Polyketide cyclase minibinder: residue changes, candidate by candidate

The target is a polyketide cyclase from Micrococcales, possibly one domain of the full protein.

Target sequence: MPVISARTDLDALSMTFVTEHDAPVDRVWQLWADPRQLERWWGPPEWPATFTRHDFVPGGWSTYVMTGPSGERAPGWWIATRVSAPHRFEFDDGFEGQDGEPDPAMPAISCTVELDDVGGGRTRMTFTSRFPTPGDQAMLNGMGIEEGTRAALGQIDELLA

Starting binder, 64 residues: SEERRAMLEELREAYKNSDDISSGFEFFVFRQDARRSGEYSEDELELIKEIFEEVMEARFERRQ

Everything below, structures and outcomes alike, comes from computation on modelled interfaces and not from experiment.

The first candidate takes the starting design as its template (the best design so far) and carries F28->Y and R63->Q. F28, on the binder's second helix, sits against the target's F95, M106 and M143. R63, on the third helix, forms a salt bridge with the target's E147. Entry note: the F28->Y, R63->Q variant of this binder is predicted to bind the target more tightly than the running best, so both changes carry forward. Y28 keeps all three of F28's contacts, while Q63 gives up the salt bridge and hydrogen-bonds to the backbone of the target's N141. Tyrosine probably works here because it keeps the aromatic ring, but the contacts don't show which change brings the gain.

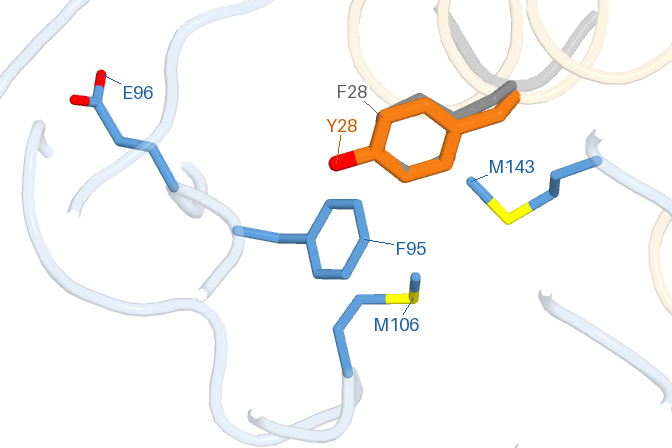
Close-up of F28->Y, with the old side chain in gray, the new one in orange and the target's F95, E96, M106 and M143 in blue. Only one of the repeated predictions is pictured each time, with dashes for its possible hydrogen bonds; the text goes by what most predictions agree on, which may be fewer bonds.

Next come G24->I and R35->Q, both on the second helix. G24 lightly touches the target's G142 and M143. R35 does two jobs: its backbone hydrogen-bonds to the target's Q98, and its side chain forms a salt bridge with the target's D103. Think of G24->I plus R35->Q as a predicted downgrade to binding, and a large one; the template stays. The model can't place either new side chain reliably, so there are no new contacts to read. Glutamine carries no charge and can't replace the salt bridge to D103, which may be part of the loss, but G24->I could be just as responsible.

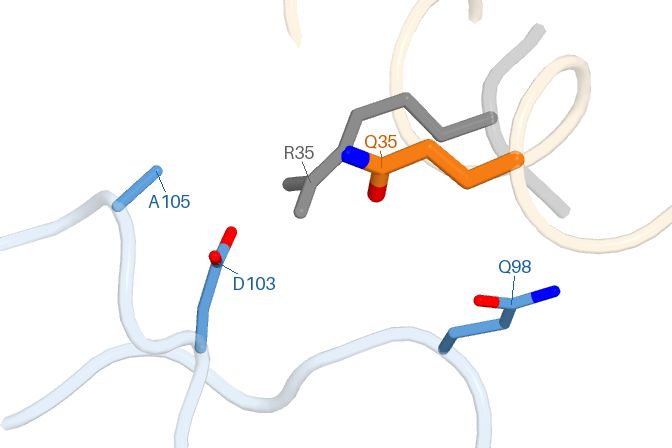
Close-up of R35->Q with the target's Q98, D103 and A105.

This candidate pairs R36->K with M56->A. R36, on the second helix, uses its side chain to hydrogen-bond to the backbone of the target's E96 and G97. M56, on the third helix, lies against the target's M139, G142 and M143. It is through R36->K and M56->A that the binder is modified, and its modelled affinity for the target falls, so the template stays. K36 now rests on the target's Q98 without the hydrogen bonds, and A56 reaches only M139. Alanine is much smaller than methionine, which probably leaves that patch underfilled, though the pair doesn't separate the two effects.

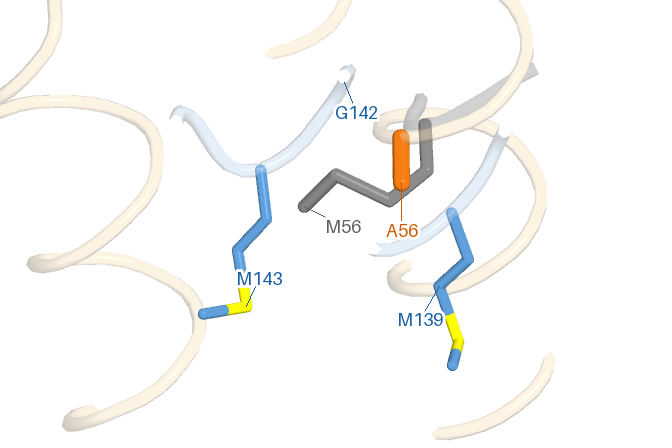
Close-up of M56->A with the target's M139, G142 and M143.

Position 56 comes up again, now as M56->V alongside V29->I. M56 has the same three neighbors as before, and V29, on the second helix, rests on the target's W47. Tagged V29->I, M56->V; the binder is now expected to bind the target about as before, and the template is kept. I29 touches the target's E72 and A74 as well as W47, and V56 still reaches M139, G142 and M143. Both swaps trade one greasy side chain for another, which likely explains why so little moves.

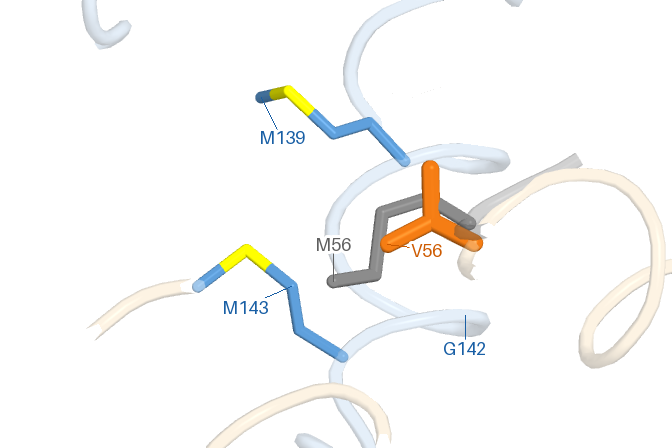
Close-up of M56->V with the target's M139, G142 and M143.

Now S22->M and M56->F. S22, on the second helix, makes only slight contact with the target's W47, while M56 covers M139, G142 and M143. After S22->M and M56->F, the binder is predicted to show a large loss in affinity relative to the running best, and neither change is kept. Neither new side chain settles into a dependable position in the model, so the contacts don't explain the drop. One possibility is bulk: both replacements are larger than what they replace.

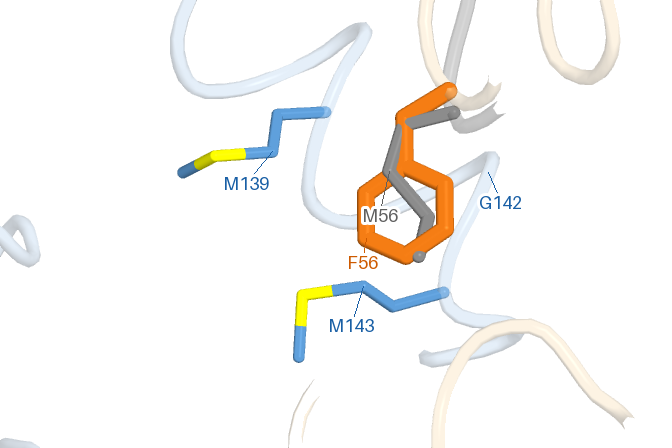
Close-up of M56->F with the target's M139, G142 and M143.

R36->K returns here, this time with F60->Y. R36 still hydrogen-bonds to the backbone of the target's E96 and G97. F60, on the third helix, sits against the target's L10, A138 and N141. Entry note: the R36->K, F60->Y variant of this binder is predicted to bind the target more tightly than the running best, so both changes join the template. The contacts at the changed positions don't explain it: K36 only grazes the target's P75, G97 and Q98, and Y60 keeps A138 and N141 but lets go of L10. Elsewhere, the binder's S22 now hydrogen-bonds to the target's E46 and W47, which may help.

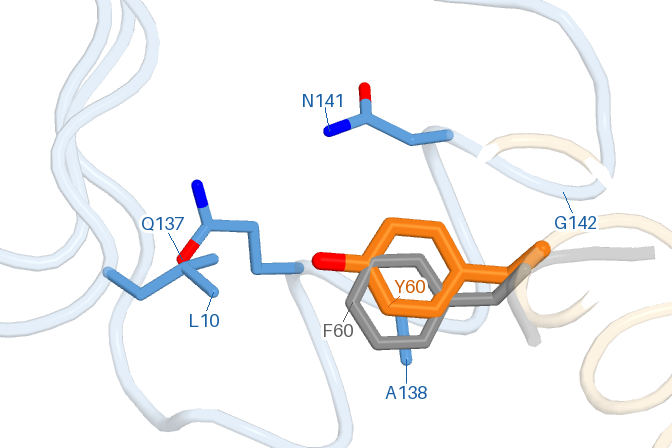
Close-up of F60->Y with the target's L10, Q137, A138, N141 and G142.

Two neighbors on the second helix change together: G24->A and F25->L. In the new template G24 lightly touches the target's M143, while F25 is a major contact, reaching P44, W47, M66, M143, G144 and I145. Think of G24->A with F25->L as a downgrade to predicted binding, again a large one; the template stays. A24 sits more fully against M143, but L25 is left with W47, M66 and F95. Leucine is smaller than phenylalanine and has no ring, so lost coverage is a likely part of the problem. How much G24->A adds can't be told from this pair.

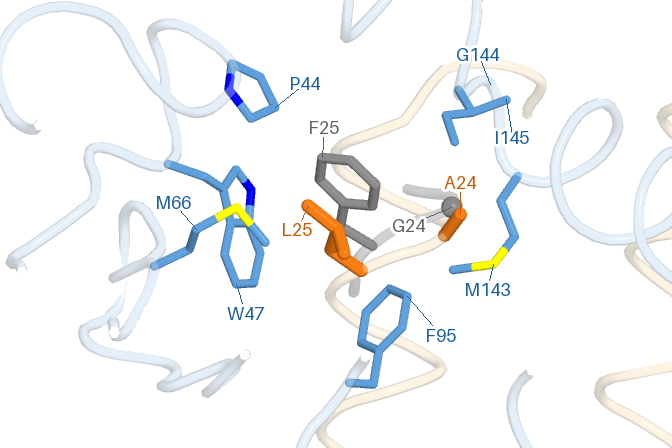
Close-up of F25->L and G24->A with the target's P44, W47, M66, F95, M143, G144 and I145.

The same F25->L now comes with R59->Q. F25 has the broad set of contacts just listed. R59, on the third helix, lies against the target's G142 and hydrogen-bonds to its backbone through the side chain. It is through F25->L and R59->Q that the binder is modified, and its affinity for the target is predicted to fall; neither change is adopted. L25 holds on to W47 alone, and Q59 still touches G142 but loses the hydrogen bond. Glutamine is shorter than arginine and uncharged, so both positions plausibly contribute.

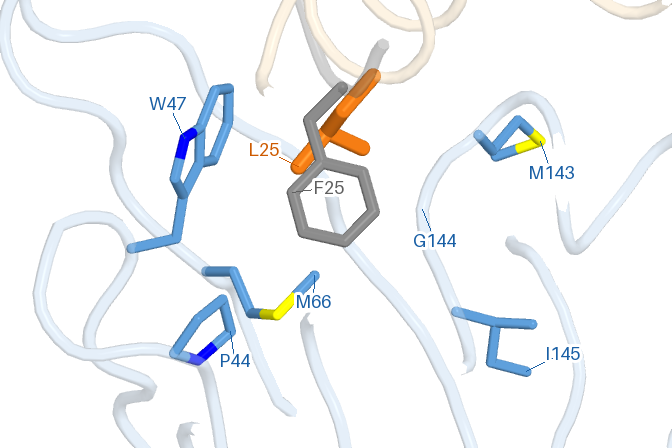
Close-up of F25->L with the target's P44, W47, M66, M143, G144 and I145.

Next, I21->P and Q32->S on the second helix. I21 rests on the target's P44, E147 and G148, and Q32 hydrogen-bonds to the target's D103. Tagged I21->P, Q32->S; the binder is now predicted to bind the target less readily, and the template is unchanged. P21 has only a faint touch on the target's G144, and S32 has no lasting contact at all. The binder's S22 also loses its hydrogen bonds to E46 and W47. Serine is shorter than glutamine, which probably puts D103 out of reach.

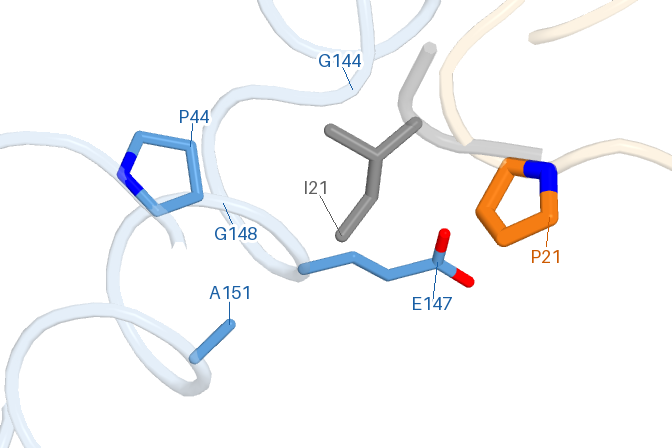
Close-up of I21->P with the target's P44, G144, E147, G148 and A151.

F25->L appears once more, now with R31->W. F25 still has its six target contacts, while R31, on the second helix, only brushes the target's A105 and M106. After F25->L and R31->W, the binder is expected to show rough parity in affinity with the running best, so the template is kept. L25 is down to W47 and M66, while W31 rests on A105. The large aromatic tryptophan may be making up for what the smaller leucine gives away.

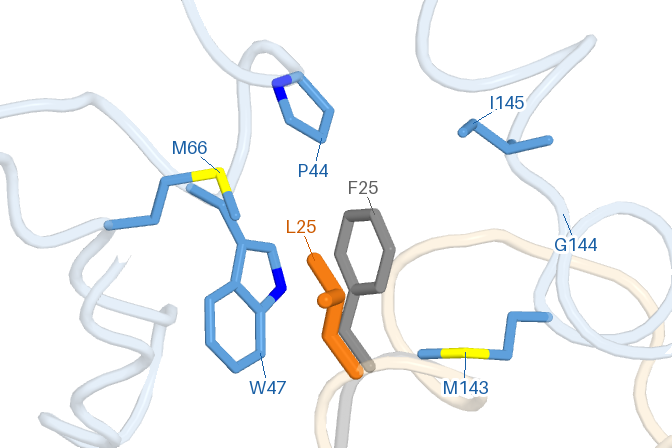
Close-up of F25->L with the target's P44, W47, M66, M143, G144 and I145.

This candidate combines I21->N with Y60->W. I21 sits on the target's P44, E147 and G148, and Y60 on A138 and N141. Entry note: the I21->N, Y60->W variant of this binder is predicted to bind the target less tightly than the running best, and the template stays. N21 has just a light touch on E147, whereas W60 keeps both of tyrosine's contacts and adds L10. Since the tryptophan loses no contact, the polar asparagine replacing a greasy isoleucine looks like the likelier weak point, but the pair doesn't prove it.

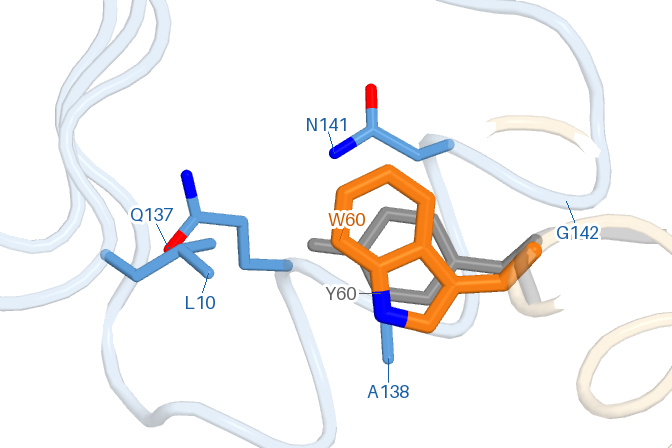
Close-up of Y60->W with the target's L10, Q137, A138, N141 and G142.

Back on the second helix, G24->D is paired with E26->R. G24 lightly touches the target's M143. E26 lies against the target's W47 and has a like charge nearby in the target's E72. Think of G24->D and E26->R as a downgrade to modelled binding, and a large one; neither is carried forward. The model gives no trustworthy placement for either new side chain. Aspartate is larger than glycine and charged, which may be what position 24 can't accept, though the contacts can't confirm that.

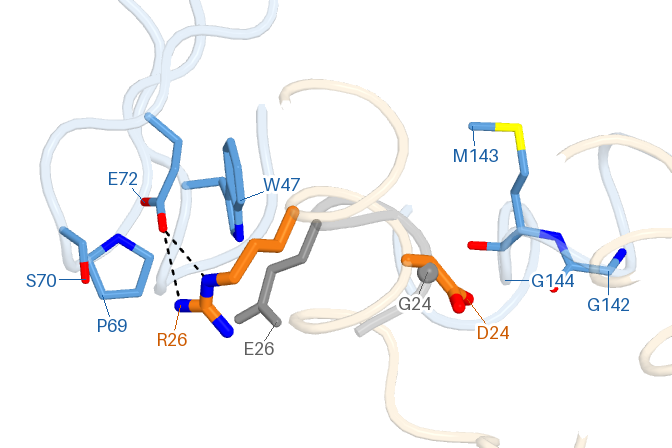
Close-up of E26->R and G24->D with the target's W47, P69, S70, E72, G142, M143 and G144.

Now Q32->A and F52->M. Q32 hydrogen-bonds to the target's D103, and F52, on the third helix, sits against the target's M139 and M143. It is through Q32->A and F52->M that the binder is modified, and its affinity for the target is predicted to fall by a wide margin; the template holds. Neither replacement has a position worth reading. Alanine's side chain can't hydrogen-bond to D103, and methionine lacks phenylalanine's ring, so either change could matter.

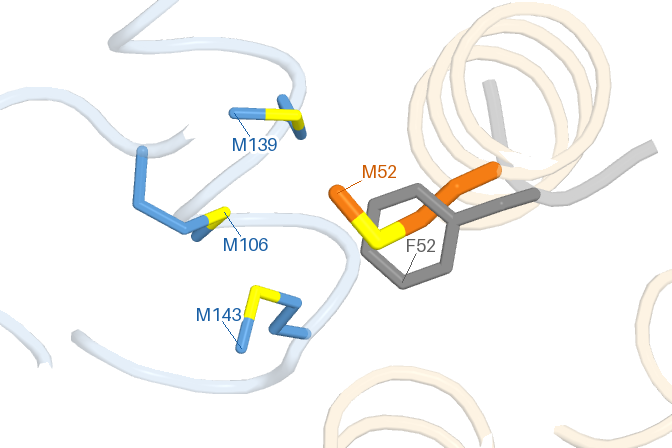
Close-up of F52->M with the target's M106, M139 and M143.

F25->I and Y28->M come together here. F25 has its wide set of contacts, and Y28 sits on the target's F95, M106 and M143. Tagged F25->I, Y28->M; the binder is now predicted to bind the target less readily, and the template stays. I25 touches only W47, while M28 keeps all three of tyrosine's neighbors. A new salt bridge from the binder's R31 to the target's D103 doesn't rescue it. The smaller side chain at 25 is the more likely cause, though losing the ring at 28 may count too.

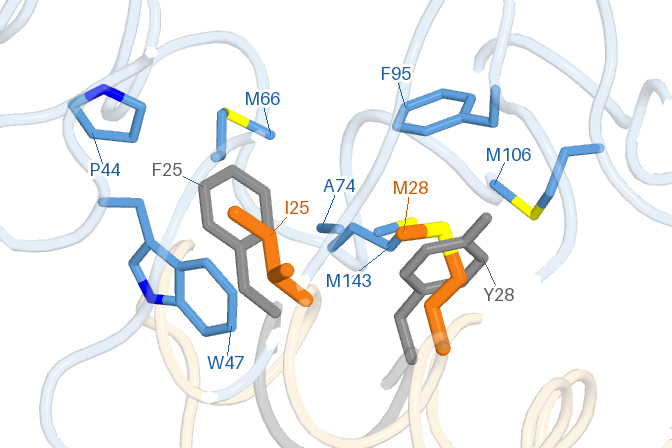
Close-up of F25->I and Y28->M with the target's P44, W47, M66, A74, F95, M106 and M143.

Next up are F25->Y and V29->I. F25 makes the same six contacts, and V29 now rests on the target's W47, E72 and A74. After F25->Y and V29->I, the binder is predicted to show a large loss in affinity relative to the running best, so neither change is kept. Y25 keeps P44, W47, M66 and M143, and I29 even adds the target's R73, so the contact changes look too small for the drop. Tyrosine's polar hydroxyl may sit badly among mostly greasy neighbors, but that is only an inference.

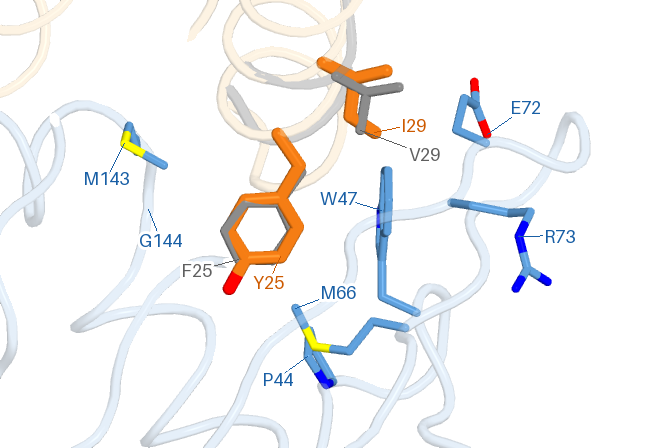
Close-up of F25->Y and V29->I with the target's P44, W47, M66, E72, R73, M143 and G144.

I21->Q and Y28->R follow. I21 covers the target's P44, E147 and G148, and Y28 covers F95, M106 and M143. Entry note: the I21->Q, Y28->R variant of this binder is predicted to bind the target far less tightly than the running best, and the template stands. Neither new side chain can be located with any assurance. Putting arginine's charge where a ring met greasy residues is a plausible cause, and polar glutamine at 21 may add to it.

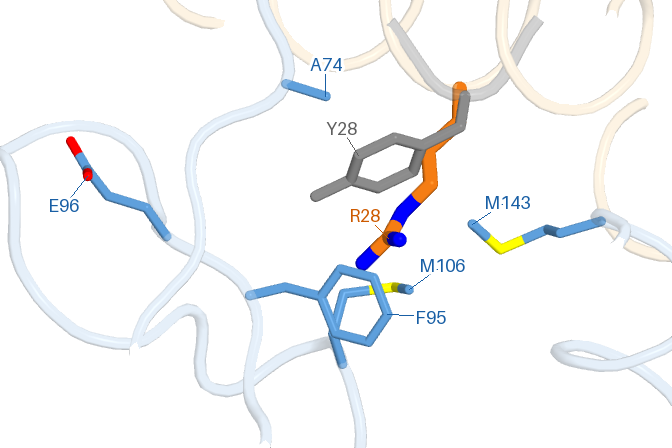
Close-up of Y28->R, with the variant laid onto the earlier design's pose, and the target's A74, F95, E96, M106 and M143.

E26->R returns with K36->E. E26 lies against the target's W47 near the like-charged E72, and K36 only grazes P75, G97 and Q98. Think of E26->R with K36->E as a downgrade to predicted binding; the template stays. R26 forms salt bridges with the target's E46 and E72 and touches P69, which looks good on paper. E36, though, rests on Q98 close to the like-charged D99, and the binder's S22 loses its hydrogen bonds to E46 and W47. Those losses may outweigh the new salt bridges.

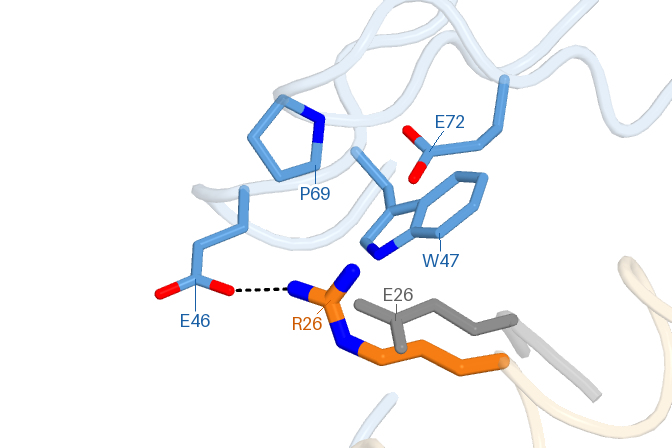
Close-up of E26->R with the target's E46, W47, P69 and E72.

Two changes seen before now meet: F25->L and M56->V. F25 has its six contacts, and M56 sits on M139, G142 and M143. It is through F25->L and M56->V that the binder is modified, and its affinity for the target is predicted to fall, so the template is kept. L25 touches W47, M66 and F95, and V56 loses M143. Both side chains are smaller than the originals, and the combined loss of coverage is a reasonable explanation.

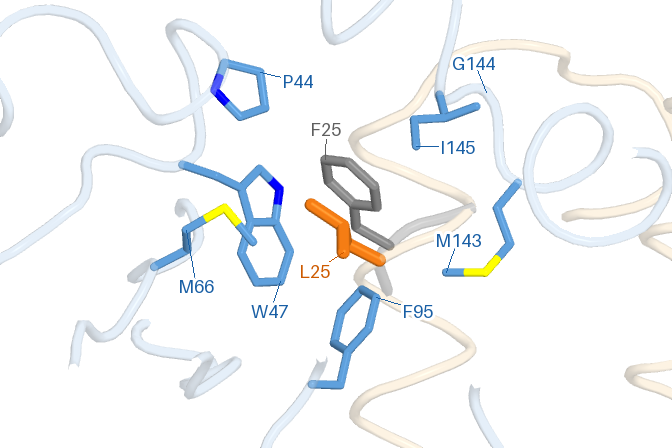
Close-up of F25->L with the target's P44, W47, M66, F95, M143, G144 and I145.

Here G24->F joins F25->L. G24 lightly touches the target's M143, and F25 holds its usual six residues. Tagged G24->F, F25->L; the binder is now predicted to bind the target much less readily, and the template is unchanged. Neither side chain gets a believable placement. Moving the ring from 25 to 24 evidently isn't an equal trade in the model, and phenylalanine's bulk at the glycine position is a likely reason.

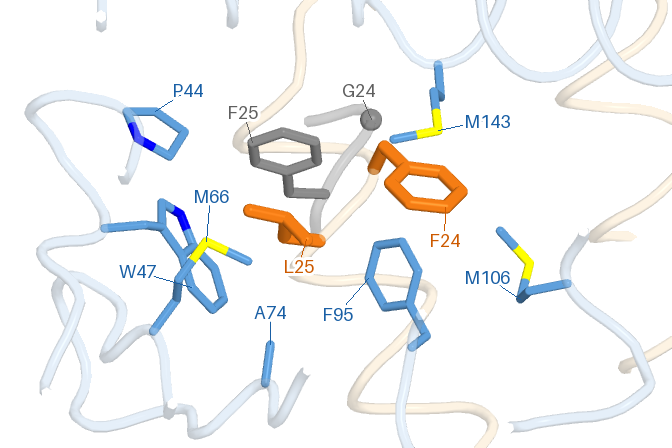
Close-up of F25->L and G24->F with the target's P44, W47, M66, A74, F95, M106 and M143.

That leaves the template with F28->Y, R63->Q, R36->K and F60->Y as the overall best, predicted to bind far better than the starting design.

Best design: SEERRAMLEELREAYKNSDDISSGFEFYVFRQDARKSGEYSEDELELIKEIFEEVMEARYERQQ

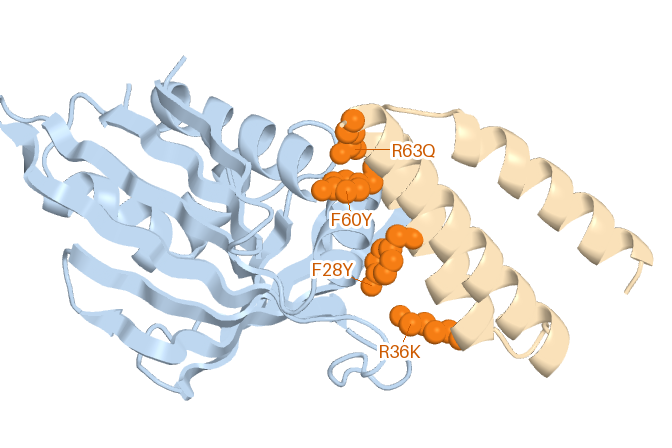
The whole final complex, with the target in pale blue, the binder in pale orange and the side chains that differ from the start as orange spheres.

So what does this target want from a binder? The predictions favor a greasy, partly aromatic face. At position 25 they favor phenylalanine: leucine, isoleucine and tyrosine never beat it, and only leucine alongside R31->W kept pace. At 28, an aromatic ring against F95, M106 and M143 looks best, with tyrosine in the best design; methionine and arginine both came in losing pairs. Isoleucine suits 21, where proline, asparagine and glutamine all sat in weaker candidates. At 56, methionine or valine seems workable, while alanine and phenylalanine look poorer. Valine or isoleucine may both do at 29. Tyrosine at 60 belongs to the best design, and phenylalanine at 52 is worth keeping.

For polar contacts, the predictions favor keeping R35 and Q32 facing the target's D103, and R59 on the backbone of G142. Lysine at 36 is acceptable, and glutamate there is a risk near D99.

The clearest warning is G24: isoleucine, alanine, aspartate and phenylalanine all came with large predicted losses, so leave it as glycine. Be wary, too, of expecting new salt bridges at 26 to pay off by themselves. Nearly all of this rests on paired changes, so treat each single-position lesson as a lead to test, not a settled rule.